GrpE is the nucleotide exchange factor of the bacterial chaperone DnaK, and the version targeted here came from Bacillota. The binding site was a long, mostly helical surface of hydrophobic side chains with polar and charged ones among them.

The target sequence: MIKEEEIKAETLAENEETPLAEAEMENGETTTAETIEETEKEDDATLNRLMRLQADFENFKKRSQKEKTEIYQYASENFATKLLPVMDNLERAEAALTDASEEAKSYVDGLEMVFKQLKDVLKEEGLEEIVCEGPFDANLHHGVAVGDDDEKEDQDIIDVFQKGYKFKGKVIRPAMVKVCSK

The starting binder, a 69-residue minibinder with two helices: VSSRSTFRAQMISALRKLIRAAEALEERLEQDRGGHGFSDEDREALRRALRALKRAAEDAEFDLFDFDQ

Co-folded model of the target and the binder:
């Protein structure tokens, strides 16, 4: 008398109580199989949502790493640009001593060592001095004076008034040069 | 060395060494220890260059520290 109600109740709830439905075989099997199939569909849907969420997270991580790399490169370029006054002032200090006595040179021995160390660290990171030998290139040089030199071709660089620099291939300051005009 | 934090640390260390060297040299110069080796004009030109160098290095060090914050 409870069998039909039991079948309805088992179909809805008794799936977890007792497995004795296998004694009924097709009814218990059908009820158990349908419940298992619904559980597997829900587990498959949950697994699919988890796999999709994991994929979305991995894509977010990749984008975040790319963005961090780009921010670091931009900040490093800006930082390298701010170091150019240090380089210029070191050259000015060295020039002031080139005309000084040999006794004055002892004042800069430690300075030159530290200066070389700074230059080596910057070069390792990608700071490069712009080459100012040969023809003028408007992408690399800024012509601030003109002259004539028999040993140079038209538009060759004659002299360098201020060094220019590249950082990781990008020009961060052009060199200020004197250009041959024939 | 391969780390970017290692590079930053090396650069800060070099800038600090440069600042200290410029300060020490400026102090020696003011004490007139090389009076026979320097004209007054050369001494003053060097002192101005060392002060400019120190200021530029301090600004660069500050920006490096602030960048990490």
């Amino acid at each position: 008398m409870i069998k039909e109600e039991e079948i309805k109740a088992e179909t809805l709830a008794e799936n977890e109580e007792t497995p004795l439905a296998e004694a009924e075989m097709e009814n218990g099997e059908t009820t158990t199989a349908e419940t298992i199939e619904e559980t597997e569909k829900e587990d498959d849907a949950t697994l699919n949502r988890l796999m999709r969420l994991q994929a979305d997270f991995e894509n977010f991580k990749k984008r975040s790493q790319k963005e961090k790399t780009e921010i670091y490169q931009y900040a490093s370029e800006n930082f390298a640009t701010k170091l150019l006054p240090v380089m210029d002032n070191l050259e000015r200090a060295e020039a002031a001593l080139t005309d000084a006595s040999e006794e004055a040179k002892s004042y800069v021995d430690g300075l030159e060592m530290v200066f070389k160390q700074l230059k080596d660290v910057l070069k390792e990171e990608g700071l490069e001095e712009i080459v100012c030998e040969g023809p003028f290139d408007a992408n690399l040089h800024h012509g601030v004076a003109v002259g004539d030199d028999d040993e140079k071709e038209d538009q060759d660089i004659i002299d360098v008034f201020q060094k220019g620099y590249k950082f990781k291939g990008k020009v961060i300051r052009p060199a200020m040069v004197k250009v041959c005009s024939k | 060395v391969s780390s970017r934090s290692t590079f930053r640390a090396q650069m800060i260390s070099a800038l600090r060494k440069l600042i200290r060297a410029a300060e020490a040299l400026e102090e020696r110069l003011e004490q007139d220890r090389g009076g026979h080796g320097f004209s007054d004009e050369d001494r003053e030109a060097l002192r101005r260059a060392l002060r400019a160098l120190k200021r530029a290095a301090e600004d660069a060090e500050f920006d490096l520290f602030d960048f990490d914050q």

Every structure and outcome below came from computer prediction, and none was measured in a lab.

At the start, the binder's first helix ran from the target's Y72 past V121 and V114 to Y107. Its second helix returned along the target's L97, N89 and K82. Each mutant was made from the working design, the best one found up to that point. Mutated positions always belong to the binder.

With V to F at position 1 and R to E at position 28, predicted binding came out weaker than for the starting design. V1 had no steady hold on the target, while R28, in the first helix, had rested against the target's Y107. Arginine can lay its long, positively charged side chain along an aromatic ring, and the shorter, negative glutamate may have been a poor substitute. The mutant could not be placed reliably on the target, however, so that remained a guess. The starting design was kept.

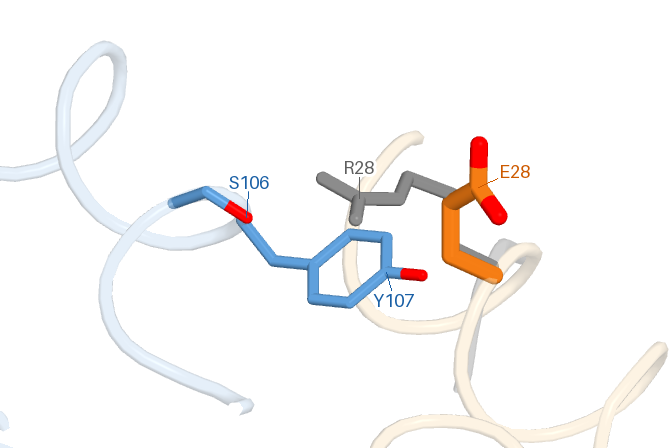
R to E at position 28 near the target's S106 and Y107, with the old side chain in gray, the new one in orange and target residues in blue. Dashes in these pictures mark polar contacts in a single prediction; some don't hold up in repeat predictions, and the text doesn't count them.

When F to A at position 7 and G to N at position 37 were introduced, predicted binding held steady. In the first helix, F7 had covered the target's V121 and E125, and alanine only grazed E125. In the connecting loop, asparagine settled against the target's E103, which glycine had hardly reached. A loss and a gain may have cancelled, or neither may have mattered much. Neither mutation was kept.

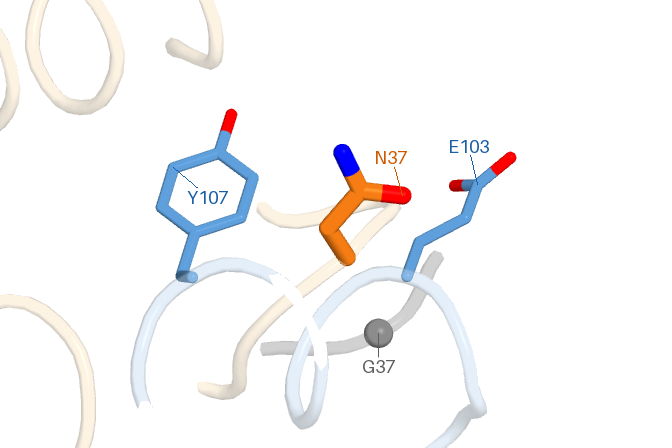
G to N at position 37 with the target's E103 and Y107, the old binder laid onto the new pose.

Making L to I at position 25, A to N at 56, L to I at 64 and Q to L at 69 sent predicted binding up. L25 had touched only the target's Y107, whereas isoleucine, which branches closer to the backbone, also reached V108 and L111. In the second helix, N56 gave up alanine's contact with the target's V86 but stayed on P85 and formed a hydrogen bond to N89. I64 added the target's L83 to its contact with F79, and the tail residue at 69 still had no steady partner. Closer hydrophobic packing and the new polar pairing could both have helped. All four mutations entered the working design.

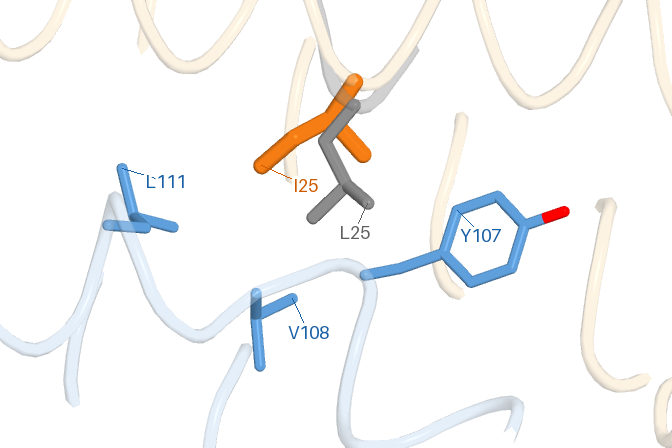
L to I at position 25 with the target's Y107, V108 and L111.

The next mutant combined R to T at position 4, L to Y at 18, R to W at 28 and G to S at 37, and its predicted affinity fell far below the working design's. No dependable pose emerged, leaving only the old contacts as clues. L18 had sat against the target's L90 and V114, a greasy spot where tyrosine's bulk and hydroxyl might fit badly. R4 and R28 had leaned on the target's Y72 and Y107, and G37 had made a backbone hydrogen bond to S101. The mutant was dropped with no single cause identified.

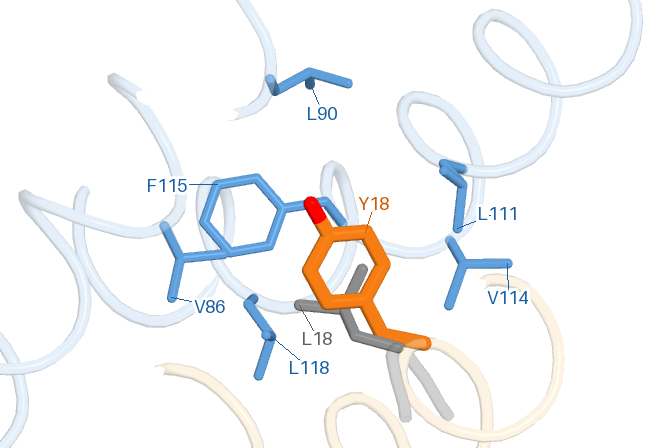
L to Y at position 18 among the target's V86, L90, L111, V114, F115 and L118.

With R to F at position 4 alone, predicted binding came out far stronger. Near the start of the first helix, arginine had contacted just the target's Y72. Phenylalanine kept that contact and extended to A75 and F79, and at the other end of the chain the binder's L69 now met the target's I71. An uncharged ring probably suited this aromatic, hydrophobic patch better than a flexible, charged side chain. Here the credit belonged to one mutation, and F4 was carried forward.

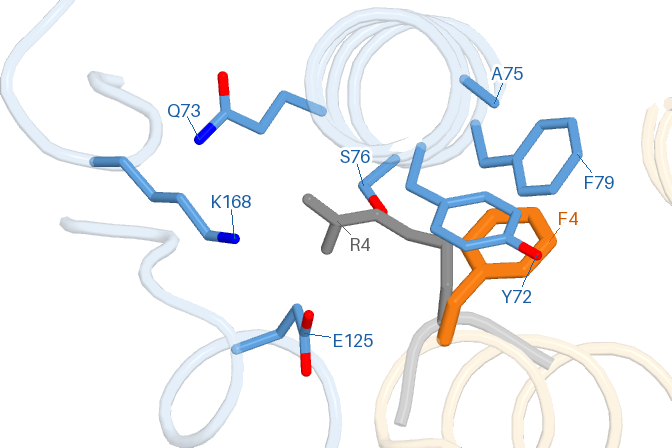
R to F at position 4 with nearby target residues, including Y72, A75 and F79.

When L to M at position 15 and L to F at position 53 went into the working design, predicted binding declined sharply. M15 touched the same target residues as leucine had, L83 and V86. F53, in the second helix, stayed on V86, N89 and L90 but lost L111, and the binder's N56 came off the target's P85. The rigid ring may have been too bulky here, though new contacts appeared elsewhere and methionine could have shared the blame. Both leucines stayed.

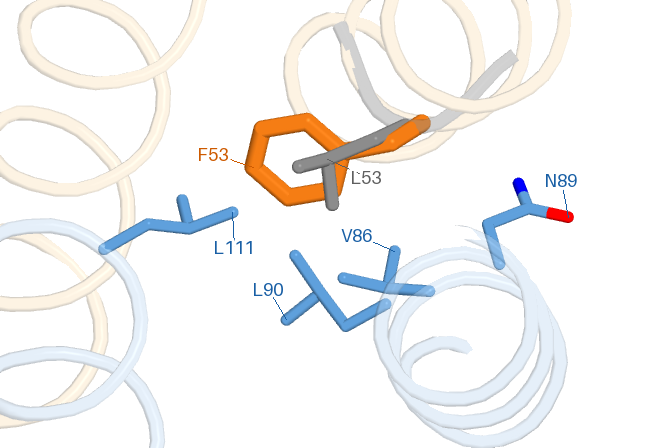
L to F at position 53 with the target's V86, N89, L90 and L111.

After D to E at both positions 42 and 63, predicted binding stayed put. Each mutation lengthened an acidic side chain in the second helix. E42 rested on the target's A100, where aspartate had only brushed A96. E63 preserved the salt bridge to the target's K82 and added a hydrogen bond to N78. Such polar contacts compete with water, which may be why they brought no clear gain. The working design was unchanged.

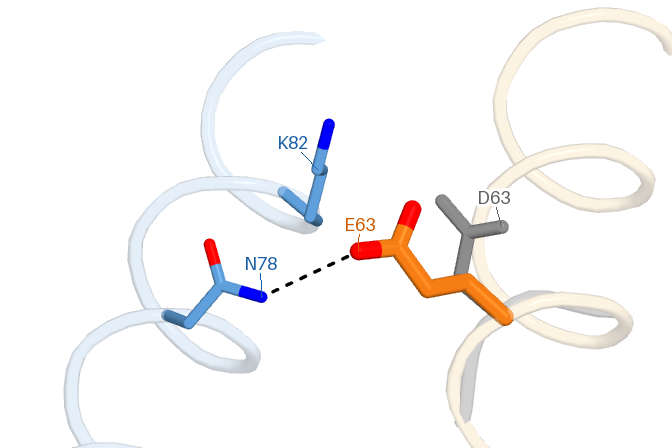
D to E at position 63 with the target's N78 and K82.

For Q to Y at position 10, predicted affinity showed no real departure from the working design. Glutamine had touched the target's V121, and tyrosine spread onto Q117 and L118 as well. Meanwhile the binder's A14, one helical turn along, lost its contact with L118, so the ring may partly have taken over its neighbor's job. Q10 was retained.

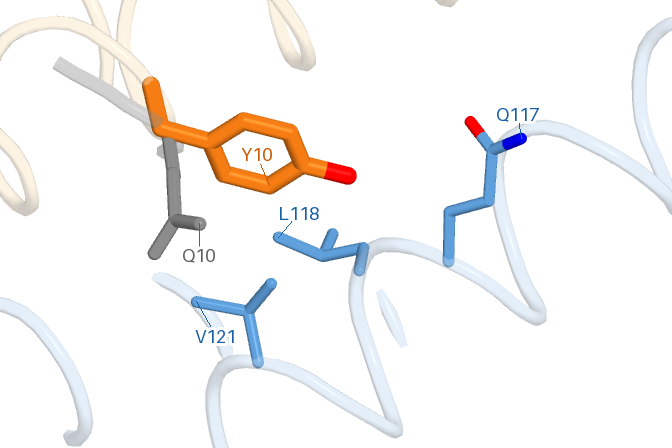
Q to Y at position 10 with the target's Q117, L118 and V121.

With S to A at position 3, A to L at 9, L to A at 53 and F to N at 67, predicted binding came out weaker. Positions 3 and 9 had little or no contact before or after. Of leucine's target partners V86, N89, L90 and L111, A53 kept only N89. In the tail, F67 had lain on the target's A75 and F79, and the small, polar asparagine found no steady partner. Lost hydrophobic cover was a plausible cause, but this mutant could not show which loss mattered. It was set aside.

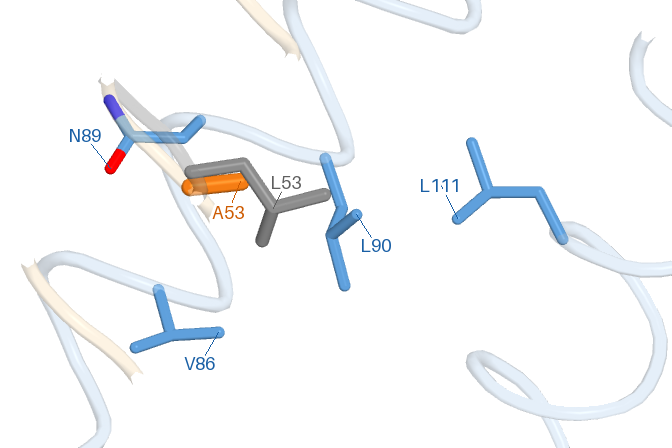
L to A at position 53 with the target's V86, N89, L90 and L111.

When S to R at position 3, F to T at 4, M to W at 11 and D to W at 63 were introduced, predicted binding declined steeply. R3 found no lasting contact, and T4 held only the target's Y72, giving up A75 and F79. W11 stayed on F79 but traded L83 for L122 and E125, while the binder's F7 and Q10 both left V121, as though the large ring had wedged the helix away. W63 lay against the target's N78, F79 and K82 without a salt bridge. Removing F4 was an obvious suspect, given its earlier effect, though the tryptophans may have contributed. Nothing was kept.

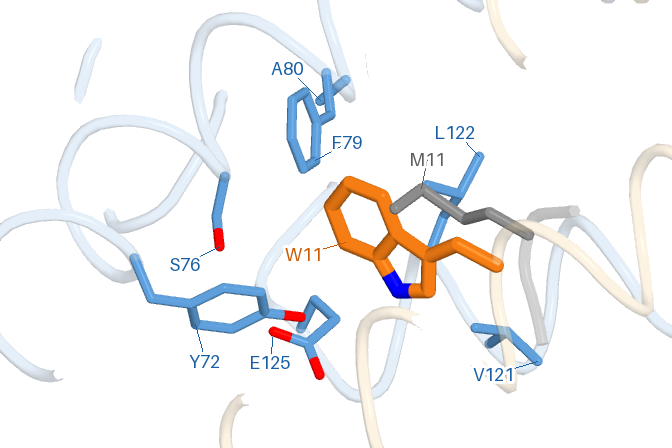
M to W at position 11 with nearby target residues, including F79, V121, L122 and E125.

Making R to Y at position 28, L to R at 46, A to D at 57 and F to W at 67 sent predicted binding a long way down. The pose was too uncertain for new contacts to be read. In the second helix, L46 had rested on the target's A93 and L97, and A57 had grazed V86, so both mutations put charges beside hydrophobic surface. That could be costly, but R28 on the target's Y107 and F67 on A75 and F79 had been replaced too. The working design stood.

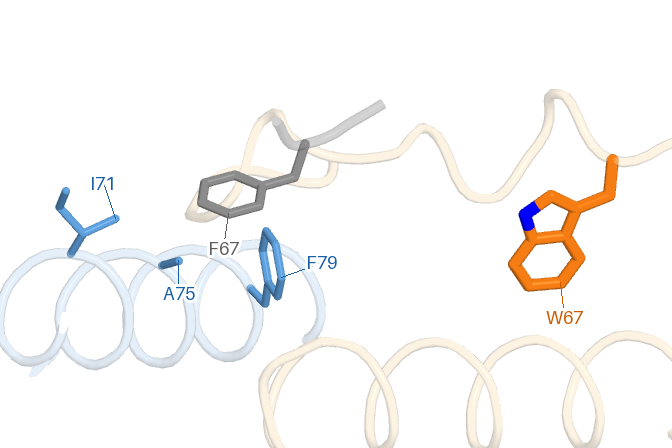
F to W at position 67 with the target's I71, A75 and F79, the mutant laid onto the earlier design's pose.

The predicted affinity with S to K at position 3, N to S at 56 and A to Y at 60 marked a large decline. K3 reached the target's Y72, and S56 moved from P85 to V86 while still bonding to N89. A60 had just skimmed the target's K82 and L83, whereas tyrosine pressed on both and on F79, hydrogen bonding to its backbone. The binder's first helix paid a price, with F7 losing S76, M11 losing F79 and L15 losing L83. A large side chain at 60 may have crowded out that packing. The mutant was discarded.

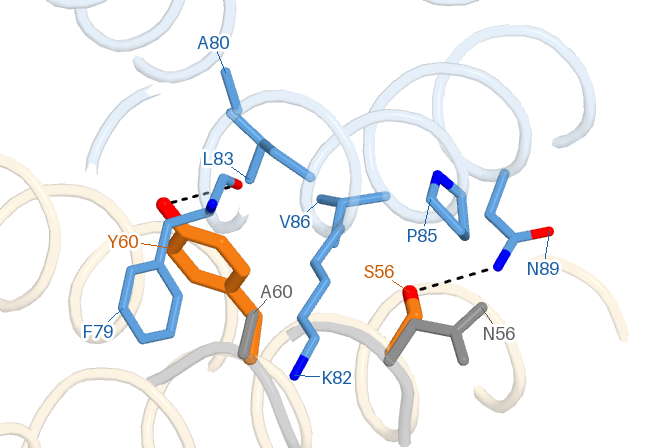
A to Y at position 60 and N to S at position 56 with target residues including F79, K82, L83, P85, V86 and N89.

With I to M at position 25 and A to T at position 60, predicted binding came out much weaker. Methionine kept the target's Y107 and L111 but swapped V108 for G110. Threonine bore more firmly on K82 and L83, while the binder's L15, F38 and L46 lost V86, L97 and A93 respectively. As with tyrosine, extra bulk at 60 may have shifted the helices, although the loss of isoleucine's branched shape could also have been responsible. I25 and A60 remained.

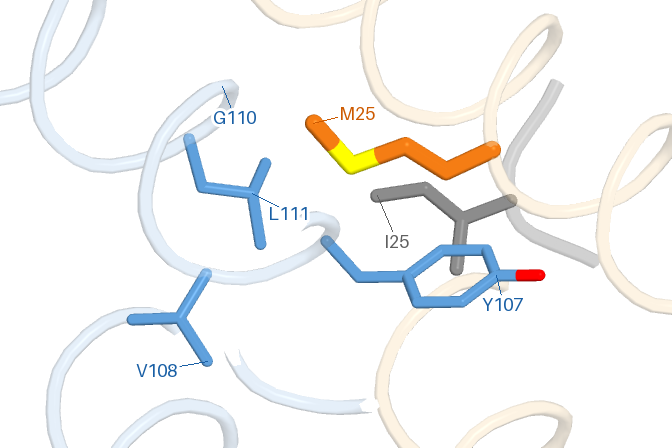
I to M at position 25 with the target's Y107, V108, G110 and L111.

When A to I at position 14 and H to G at position 36 were introduced, predicted binding improved. A14 had touched only the target's L118, and isoleucine reached Q117 and V121 too. Nearby, the binder's M11 shifted off F79 and onto L118 and V121, while F7 picked up F79. Loop position 36 merely skirted the target's S101, E103 and A104 either way. Better hydrophobic filling at 14 was the more visible explanation, though a more flexible loop could have helped. Both mutations joined the working design.

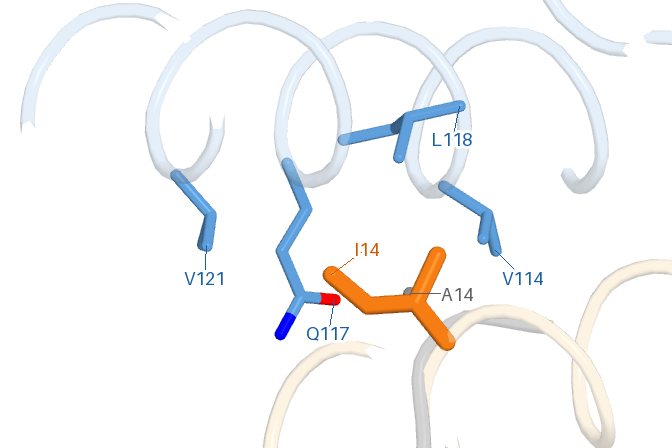
A to I at position 14 with the target's V114, Q117, L118 and V121.

After Q to R at position 10 and D to Y at position 63, predicted binding stayed about where it was. R10 kept the contact with the target's V121 and added a salt bridge to E124. Y63 lay on F79 and K82, giving up aspartate's salt bridge, and the binder's D59 paired with K82 instead. The charge pair at 63 therefore looked replaceable. Neither mutation was adopted.

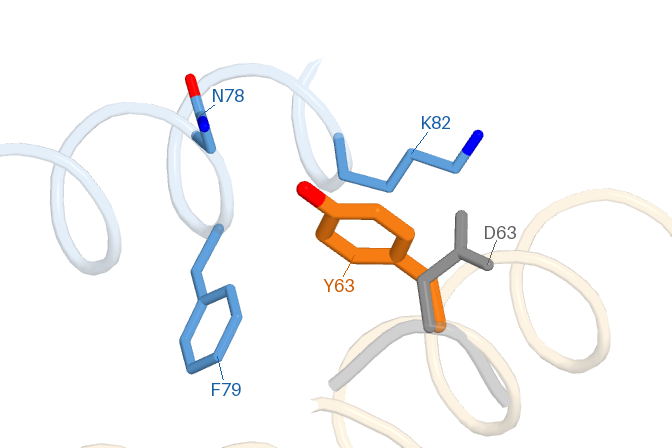
D to Y at position 63 with the target's N78, F79 and K82.

For F to P at position 38, L to A at 53 and D to Y at 63, predicted affinity improved on the working design. Proline kept phenylalanine's contacts with the target's L97, A104 and Y107, and may have stiffened the loop. A53 held N89 and L90 but lost L111, which the binder's A21 now touched. Its neighbors A52 and N56 gained contacts with N89 and V86, hinting that the second helix had settled closer. Y63 exchanged the salt bridge for packing along the target's N78, F79 and K82. A53 had earlier appeared in a weaker mutant and Y63 in a neutral one, so proline or the combination might have made the difference. All three were kept.

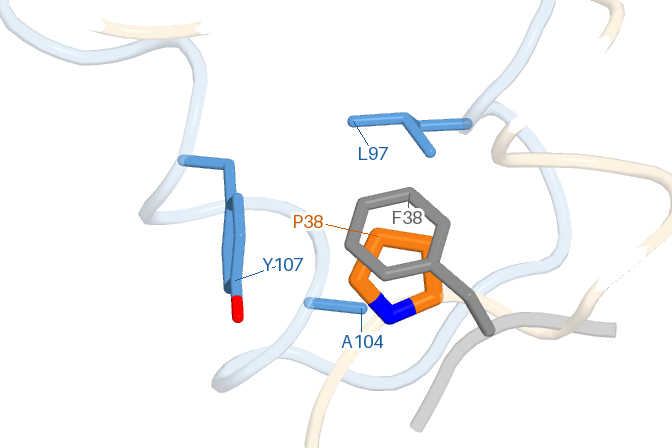
F to P at position 38 with the target's L97, A104 and Y107.

That mutant was the best design overall, with a confidently modelled interface and far stronger predicted binding than the start. It carried the new residues F4, I14, I25, G36, P38, A53, N56, Y63, I64 and L69.

The final sequence: VSSFSTFRAQMISILRKLIRAAEAIEERLEQDRGGGGPSDEDREALRRALRAAKRNAEDAEFYIFDFDL

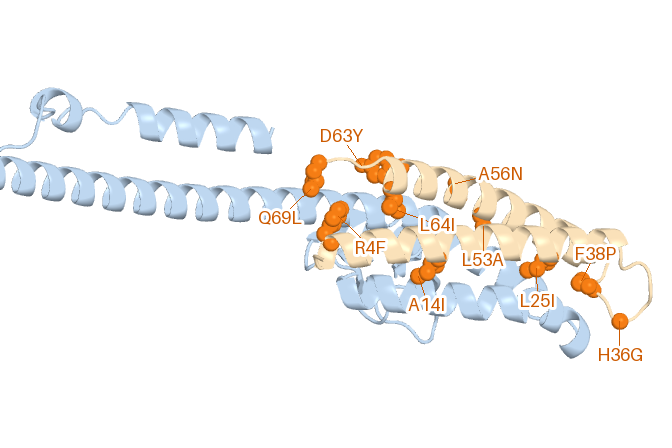
The whole final complex, with the target in pale blue, the binder in pale orange and the side chains that differ from the start as orange spheres.

For this target, the predictions favored hydrophobic side chains fitted to the space available. The clearest preference was phenylalanine at binder position 4, against the target's Y72, A75 and F79, with F7, I64 and F67 also gathered around F79. The rest of the evidence came mostly from combined mutations and was less certain. It favored medium-sized hydrophobic residues at 11, 14, 15 and 18 over the target's L83, L90, V114, L118 and V121, and isoleucine at 25 beside Y107, V108 and L111. The best design also had proline at 38 by the target's L97, leucine at 46 by A93, and asparagine at 56 bonding to N89. Position 53 accepted leucine or, in the right company, alanine, and 63 accepted an acid or tyrosine beside the target's K82.

The changes to avoid, on the same predicted evidence, were threonine at 4, large rings at 11, 18 or 53, anything bigger than alanine at 60, and charges at 46 or 57. Every mutant that replaced R28 or F67 also fared worse, though neither was changed alone. Extra polar contacts from positions 10 and 63 brought no clear gain, and a bigger side chain was a poor bargain when its neighbors lost their own hold on the target.